Mutating a minibinder against a DUF4377 domain-containing protein

The target was a DUF4377 domain-containing protein from Alistipes.

Target sequence: MGIRVLIMLFACGATLSGCDNDRERTIFLTIASVRPADRQELYYSSGETSWKPLYICKRGSEEWEIWSAWNPIHGFDERYEEGYEYRIEVAHRTIAYDNNVADANPDTYRLVRIVSKIKKTSEGIPAHFLPEE

Starting binder sequence: SSRKERYRLVFDGRVYEADTVEDLAKIIADILVNELGYSESSLPYTINRMLFEIREAQRILRNPVYKSFVLKGRKGKLKRISILALQ

In silico complex, binder last:
């Protein structure tokens, strides 16, 4: 019988910006020219529900993923036009280490600027994100 | 022409049914508050994550989809919510 051994190795020397109370970093996202077949997601807050748009996005050369509406990119929804692929600069702020006791979402995302907006059909989107047929 | 997103939720041996994802969210909220001791301020994170995971599974597996969630309840006891999403 095999013994499962869990080994965790952390690379020493990988450092993030070390500001304590207020961690804000810039990320760049590519937003696909098409949205998922289920174009919006239910969002629950304060005893109420609403429908928020979904996007297909990727970071750098990573694979396409659905960007969840529970992490909205403030300022982007009114700028999005289907048929265009975007590269956007986003400020990602992590407000607090509130990870074990309170279930508040510590992350906020804010559109800083649209780096590019190009009319094109995004390539390589997984077929199961898109309408059948 | 009809909305066919039906859900069946099992918690603590009880079965709940919802005809919409909105009703499902409200059932989950009620269980979290009344059965598991969550505060209203903590609900959005938990509920929205659960709904997202169900939707992700629906995109991959097609309907029907079954998802199980292990949640902390009162005094740190682990409780399970199981959801079957029909279409």
């Amino acid at each position: 019988m095999g013994i499962r051994v869990l080994i965790m190795l952390f690379a020493c020397g990988a450092t993030l910006s070390g500001c304590d109370n207020d961690r804000e970093r810039t990320i760049f996202l590519t937003i696909a020219s098409v949205r998922p077949a289920d174009r919006q997601e239910l969002y629950y807050s304060s005893g109420e529900t609403s429908w928020k748009p979904l996007y297909i996005c990727k970071r750098g050369s990573e694979e396409w993923e659905i960007w969840s509406a529970w992490n909205p990119i403030h300022g982007f929804d009114e700028r999005y036009e289907e048929g265009y692929e975007y590269r956007i600069e986003v400020a990602h702020r992590t407000i607090a280490y509130d990870n074990n006791v309170a279930d508040a979402n510590p992350d906020t995302y804010r559109l800083v600027r649209i780096v590019s907006k190009i009319k094109k059909t995004s390539e390589g989107i997984p077929a199961h994100f898109l309408p059948e047929e | 022409s009809s909305r066919k997103e039906r859900y069946r939720l099992v918690f603590d041996g009880r079965v709940y049914e919802a005809d919409t994802v909105e009703d499902l969210a409200k059932i989950i909220a009620d269980i979290l508050v009344n059965e598991l001791g969550y505060s209203e301020s903590s609900l959005p994170y938990t509920i929205n994550r659960m709904l997202f995971e169900i939707r992700e599974a629906q995109r991959i597996l097609r309907n029907p989809v079954y998802k199980s969630f292990v949640l902390k309840g009162r005094k740190g006891k682990l409780k399970r919510i199981s959801i079957l999403a029909l279409q």

Every structure and binding outcome here came from computational prediction, and none was measured in an experiment.

1. The first variant introduced R55->L in the binder's second helix, where the arginine lay against target D38 and formed a salt bridge with it. The predicted effect was strongly negative relative to the starting design, which remained the incumbent, the best design so far. The variant could not be placed on the target with confidence. Leucine has no charge to pair with aspartate, so losing the salt bridge was a likely cause.

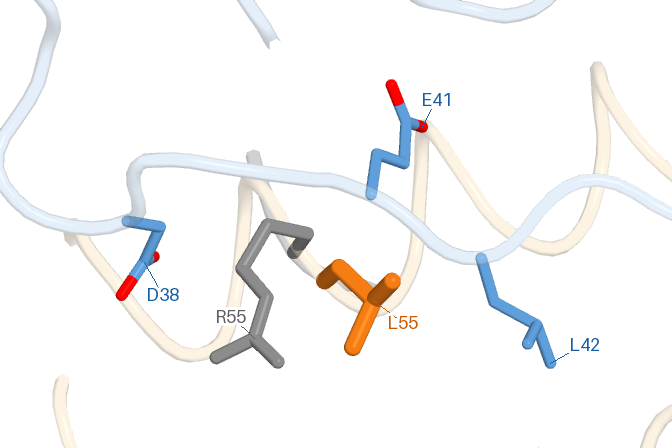
R55->L near target D38, E41 and L42, with the old side chain in gray, the new one in orange and target residues in blue. Only one of the repeated predictions is pictured each time, with dashes for its possible hydrogen bonds; a bond that most other predictions lack is treated as absent in the text.

2. S42->H was combined with N48->F. Binder S42, in the loop before the second helix, touched target D103, while N48, within that helix, nestled against target Y43, Y44 and W70 and hydrogen-bonded to the Y44 backbone. The pair underperformed the incumbent by a wide margin in silico, and no reliable binding geometry emerged. Phenylalanine cannot make the asparagine's hydrogen bond and needs more room, although the histidine may also have contributed.

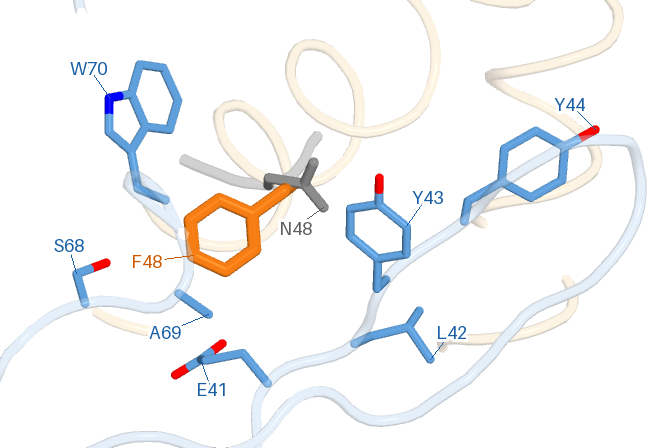
N48->F among target residues including Y43, Y44 and W70.

3. F52->L changed a ring on the binder's second helix that rested on target E41 and S68. This mutation was expected to reduce affinity sharply, and the modelled complex became uncertain. Leucine is also hydrophobic but is smaller and branched, which suggested that the site depended on the broad, flat shape of the ring.

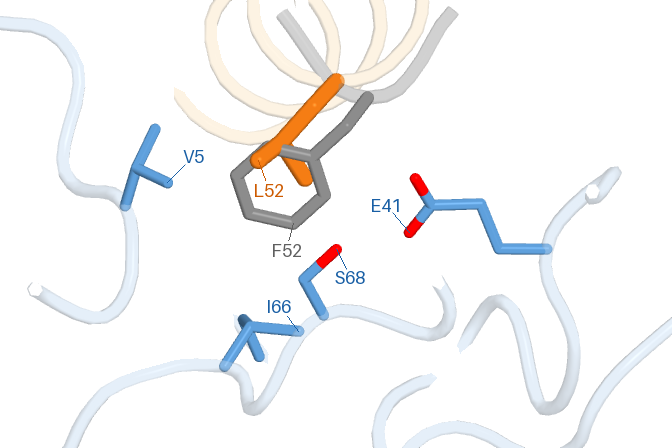
F52->L beside target E41, I66 and S68.

4. The next variant paired P44->T with E56->Q. Binder P44, just before the second helix, leaned on target S45, and E56, further along, only grazed target I66. The predicted effect was positive, and this variant became the incumbent. T44 kept the S45 contact, Q56 settled against I66, and binder E40 gained a hydrogen bond to the target S46 backbone. Binder N48 and R55 lost their packing on target Y44 and D38, respectively, though the salt bridge survived. Threonine frees a backbone NH that proline lacks, and glutamine removes a charge beside a hydrophobic residue; either could have helped.

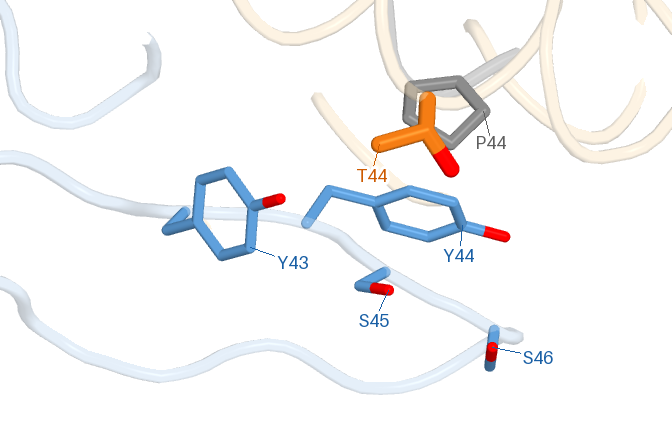
P44->T alongside target Y43, Y44, S45 and S46.

5. A25->Q and I60->H were tried together. A25, on the binder's first helix, lightly brushed target L42, Y44 and T49, and I60, on the second, had only marginal contact with target H128. In silico, the variant underperformed badly and yielded no trustworthy pose. Glutamine may have crowded a space suited to alanine, or histidine may have disturbed the binder's own packing, but the two effects could not be separated.

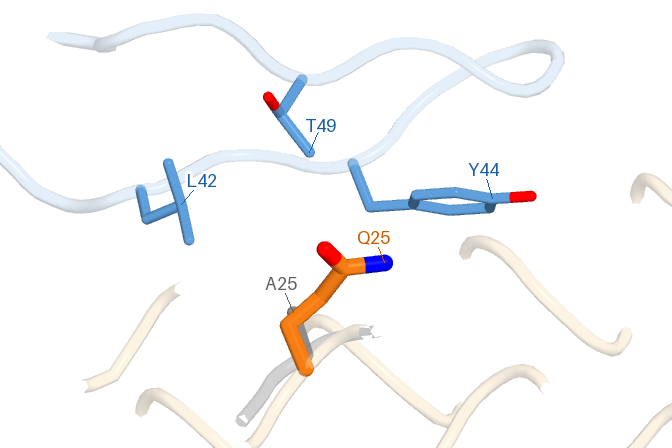
A25->Q facing target L42, Y44 and T49.

6. L51->F enlarged a residue on the binder's second helix that just reached target L42. A large reduction in affinity was expected, and the binder's position on the target was left unresolved. The light contact probably did not signal a roomy cavity, and a rigid ring may have been hard to fit there.

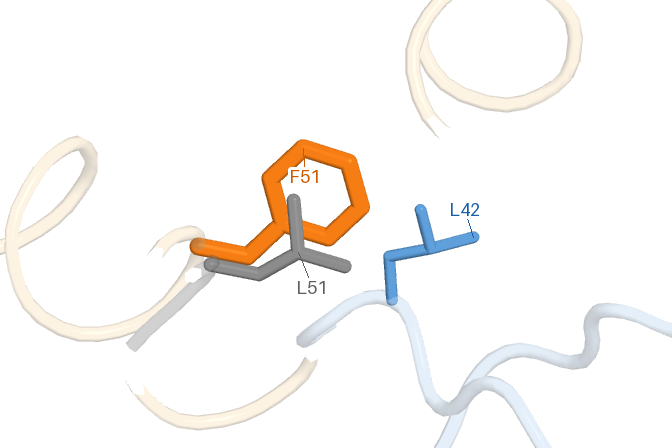
L51->F next to target L42.

7. R55->H replaced the binder arginine that formed a salt bridge with target D38. The predicted effect was negative, so the incumbent stayed. H55 hydrogen-bonded to D38 and rested against target E41. A polar link to the aspartate may explain why histidine retained a pose where leucine had not, but this shorter, mostly neutral side chain apparently could not match a full positive charge.

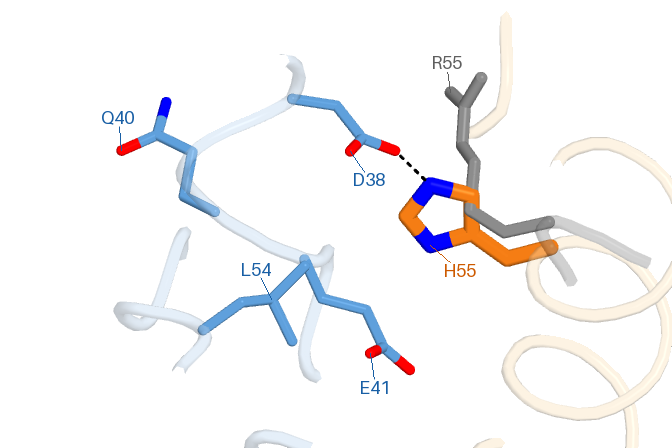
R55->H with target D38, Q40, E41 and L54.

8. K77->E reversed a charge on the binder's fourth strand, at a position with no consistent target contact. The variant greatly outperformed the incumbent in silico and took its place, carrying P44->T and E56->Q forward. E77 also made no stable contact, yet the interface shifted. The backbones of binder S41 and L43 now hydrogen-bonded to target S46, while the bond from binder E40 disappeared, and binder T44 packed against target Y43. The effect was presumably indirect, perhaps through the binder's fold or charge distribution, and the contacts did not reveal its cause.

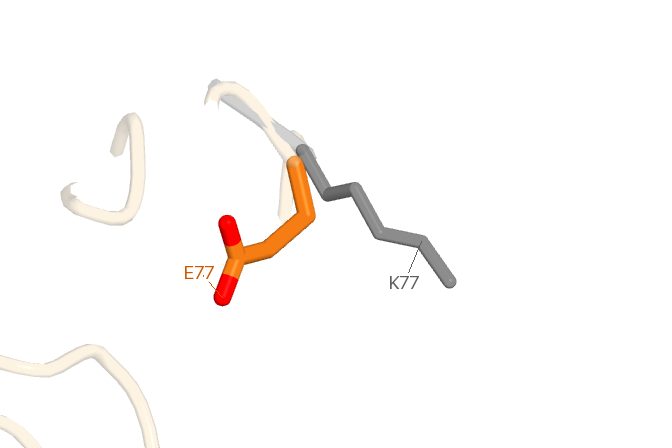
K77->E, with no target residue near enough to be drawn.

9. L43->Y was joined by Y45->V. Binder L43, in the loop, touched target Y44 and D103 and shared a backbone hydrogen bond with S46. Binder Y45, at the start of the second helix, spread over target W70 and D103 through P106, with its backbone bonded to D103. Together the mutations were expected to reduce affinity substantially. Y43 stayed on target Y44 but bonded to the G47 backbone instead of S46, and V45 no longer reached P106. The first helix gained contacts, while the backbones of binder S41, T44, V45 and T46 lost hydrogen bonds to target S46 or D103. The added packing seemingly could not compensate for that network.

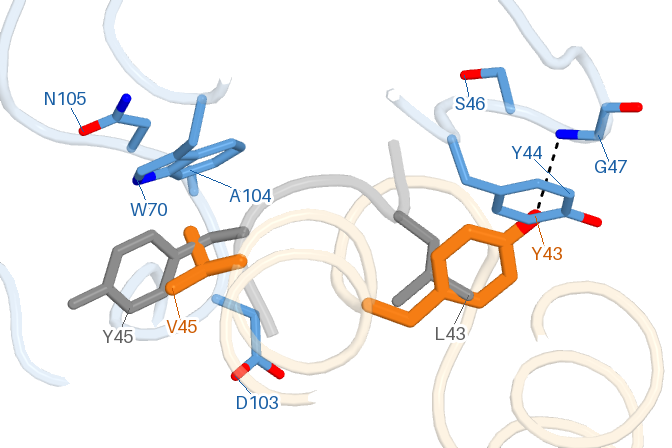
L43->Y and Y45->V near target Y44, S46, G47, W70 and D103.

10. R49->I altered a residue on the binder's second helix that lay against target W70. The predicted effect was markedly negative, even though I49 kept that contact and added one with target L9. The contacts alone did not account for this. Arginine can lay its charged group over a tryptophan ring, and β-branched isoleucine is less favorable in a helix, so either difference might have mattered.

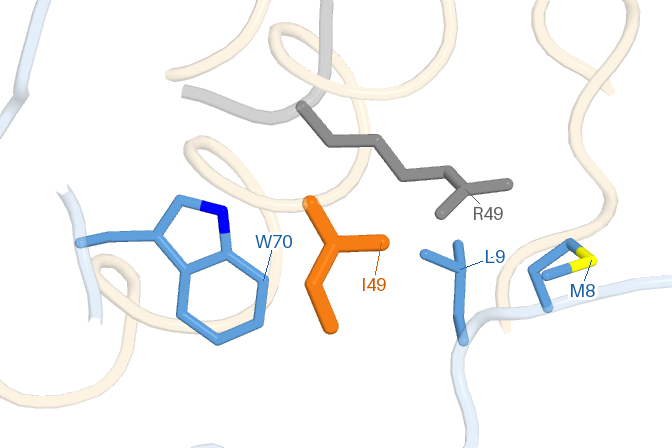
R49->I close to target M8, L9 and W70.

11. E22->D was tested with F52->Y. E22, on the binder's first helix, touched target L42 and W51 and hydrogen-bonded to W51, while binder F52 covered target E41, S68 and W70. Although both mutations were conservative, the variant severely underperformed in silico and had no dependable pose. Aspartate may have been too short to reach W51, or the tyrosine hydroxyl may have lacked room.

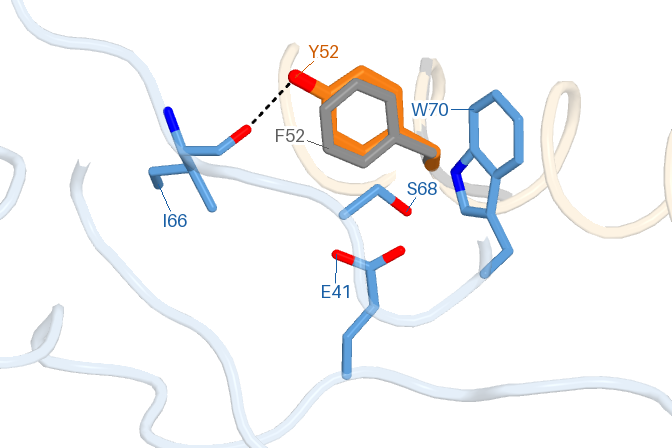
F52->Y amid target E41, I66, S68 and W70.

12. Y38->K and S42->L both fell in the binder loop, where Y38 rested on target D103 and S42 on target A102. Affinity was expected to fall steeply. K38 found no lasting partner despite the nearby aspartate, and L42 of the binder touched target V101 instead of A102. Binder S41 and L43 lost their backbone bonds to target S46, and Y45 lost one to D103. One or both mutations had probably pushed the loop out of alignment.

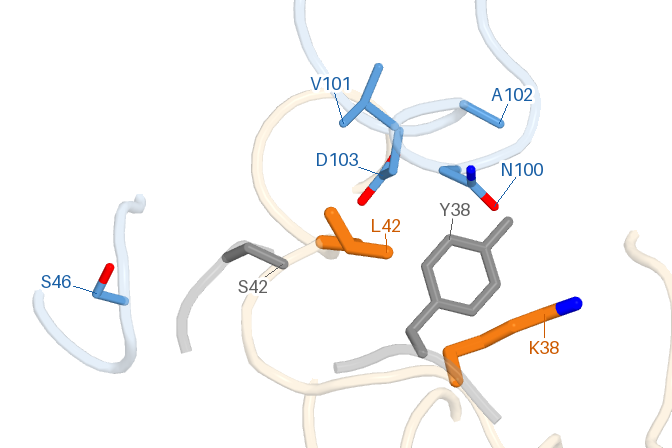
Y38->K and S42->L around target S46, V101, A102 and D103.

13. Y45->K, on its own, replaced the binder tyrosine that spanned target W70 and D103 through P106 and made backbone bonds to D103. The predicted effect was strongly negative. K45 still touched W70, D103 and A104, but lost N105, P106 and the hydrogen bonds. Backbone bonds from binder S41, L43 and T44 also vanished. As with valine, a broad ring was missing, suggesting that tyrosine both covered this surface and steadied the neighboring loop.

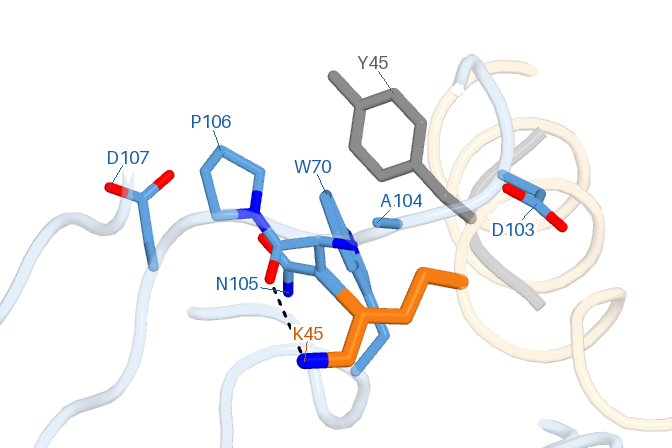
Y45->K against target W70 and D103 through D107.

14. Y38->R was paired with L43->Y. Binder Y38 had touched target D103, and L43 had contacted target Y44 and D103 while bonding to the S46 backbone. The variant fell far short of the incumbent in silico. R38 formed a salt bridge with D103, Y43 again bonded to the target G47 backbone, and binder A25 and E40 picked up contacts. However, binder S41, Y43, T44 and Y45 lost backbone bonds to S46 or D103. A new charge pair was apparently a poor exchange for the loop's alignment, though neither mutation could be blamed alone.

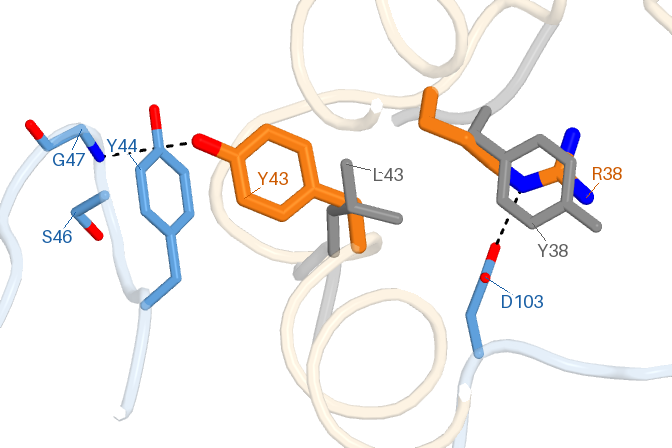
Y38->R and L43->Y beside target Y44, S46, G47 and D103.

15. R55->E reversed the charge of the binder residue that packed on target D38 and formed a salt bridge with it. This was expected to reduce affinity greatly, and no convincing complex was modelled. Glutamate would remove the bridge and probably repel target D38 and E41. Together with leucine and histidine, it pointed to a preference for positive charge here.

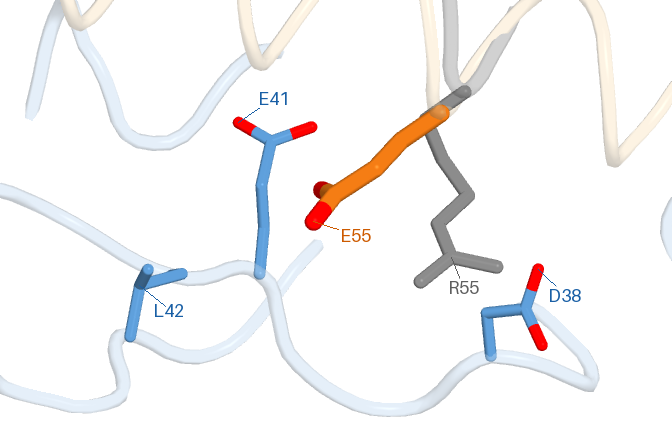
R55->E opposite target D38, E41 and L42.

16. Y45->I and F52->R replaced two binder rings, the first lying across target W70 and D103 through P106, the second across E41, S68 and W70. The predicted effect was heavily negative. I45 lost N105, P106 and its bonds to D103, while R52 only skimmed E41 and S68 and formed no salt bridge. Binder T44 shifted from target Y43 to W70, and the loop's backbone bonds to target S46 were lost. This fitted the earlier signs that both sites favored rings, without showing which mattered more.

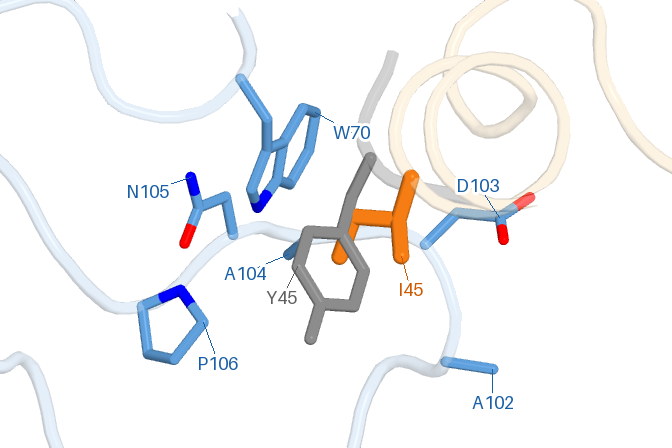
Y45->I over target W70 and A102 through P106.

17. L51->M changed the binder leucine that made only glancing contact with target L42. The variant performed about as well as the incumbent in silico and was not carried forward. M51 packed more fully against L42. Flexible methionine could probably adapt to a space that phenylalanine could not, but the closer contact brought no evident predicted gain.

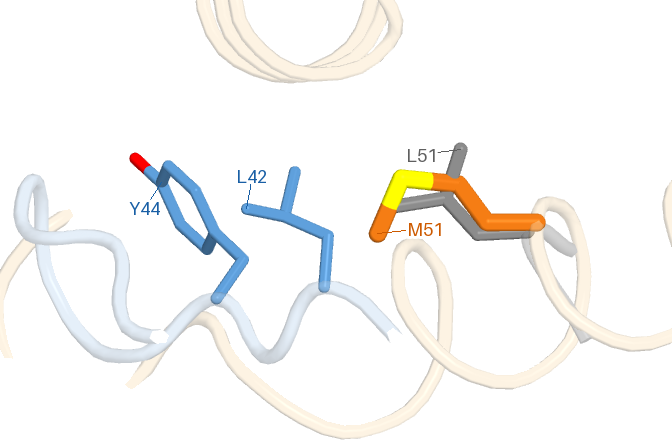
L51->M near target L42 and Y44.

18. Y38->M and S42->T changed the binder loop residues touching target D103 and A102, respectively. The variant underperformed the incumbent by a large margin in silico. M38 had no consistent contact, and T42 touched D103 instead of A102. Binder E40 regained its bond to the target S46 backbone, but S41 and L43 lost theirs to that residue, and T44 left target Y43. The loop appeared to have slipped toward its arrangement before K77->E, through either mutation or both.

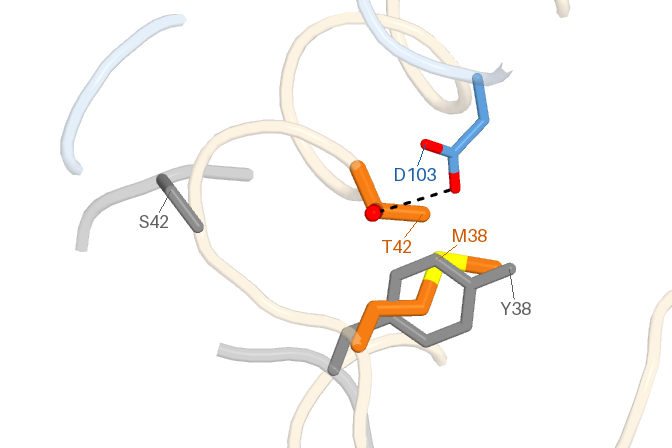
Y38->M and S42->T near target D103, with the old binder superimposed on the new pose.

The best design overall was variant 8, carrying P44->T, E56->Q and K77->E. It far outperformed the starting design in silico, and its interface was predicted with confidence.

Final binder sequence: SSRKERYRLVFDGRVYEADTVEDLAKIIADILVNELGYSESSLTYTINRMLFEIRQAQRILRNPVYKSFVLKGRKGELKRISILALQ

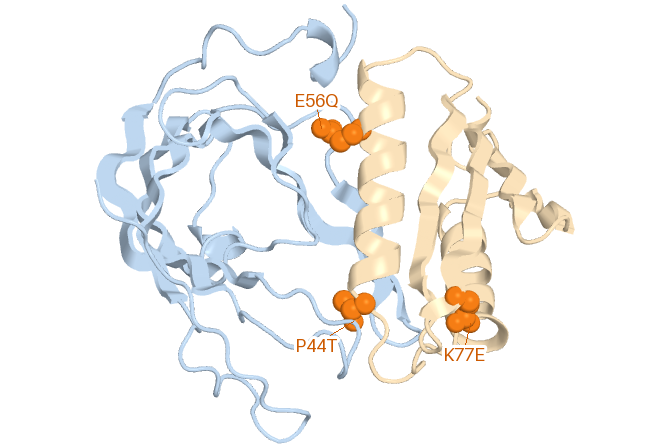
The whole final complex, with the target in pale blue, the binder in pale orange and side chains that differ from the start as orange spheres.

Against this target, the predictions favored a second helix with tyrosine at binder position 45 over target W70 and D103 through P106, phenylalanine at 52 over E41, S68 and W70, arginine at 49 against W70, and arginine at 55 paired with D38. Single mutations supported each preference. Position 51 accepted leucine or methionine but not phenylalanine.

The favored design also used backbone hydrogen bonds from binder S41 and L43 to target S46, and from T44, Y45 and T46 to target D103. Keeping binder Y38, S42 and L43 preserved this arrangement, while N48 bonded to the target Y44 backbone and E22 to W51. These residues were changed only in pairs, so their individual importance remained uncertain, as did that of T44 and Q56. Binder V21, A29, I47 and R59 contributed contacts but were never varied. Away from the interface, glutamate was favored over lysine at 77.

The predictions argued against removing the rings at 45 and 52, neutralizing or reversing the charge at 55, and trading the loop's backbone bonds for extra side-chain contacts.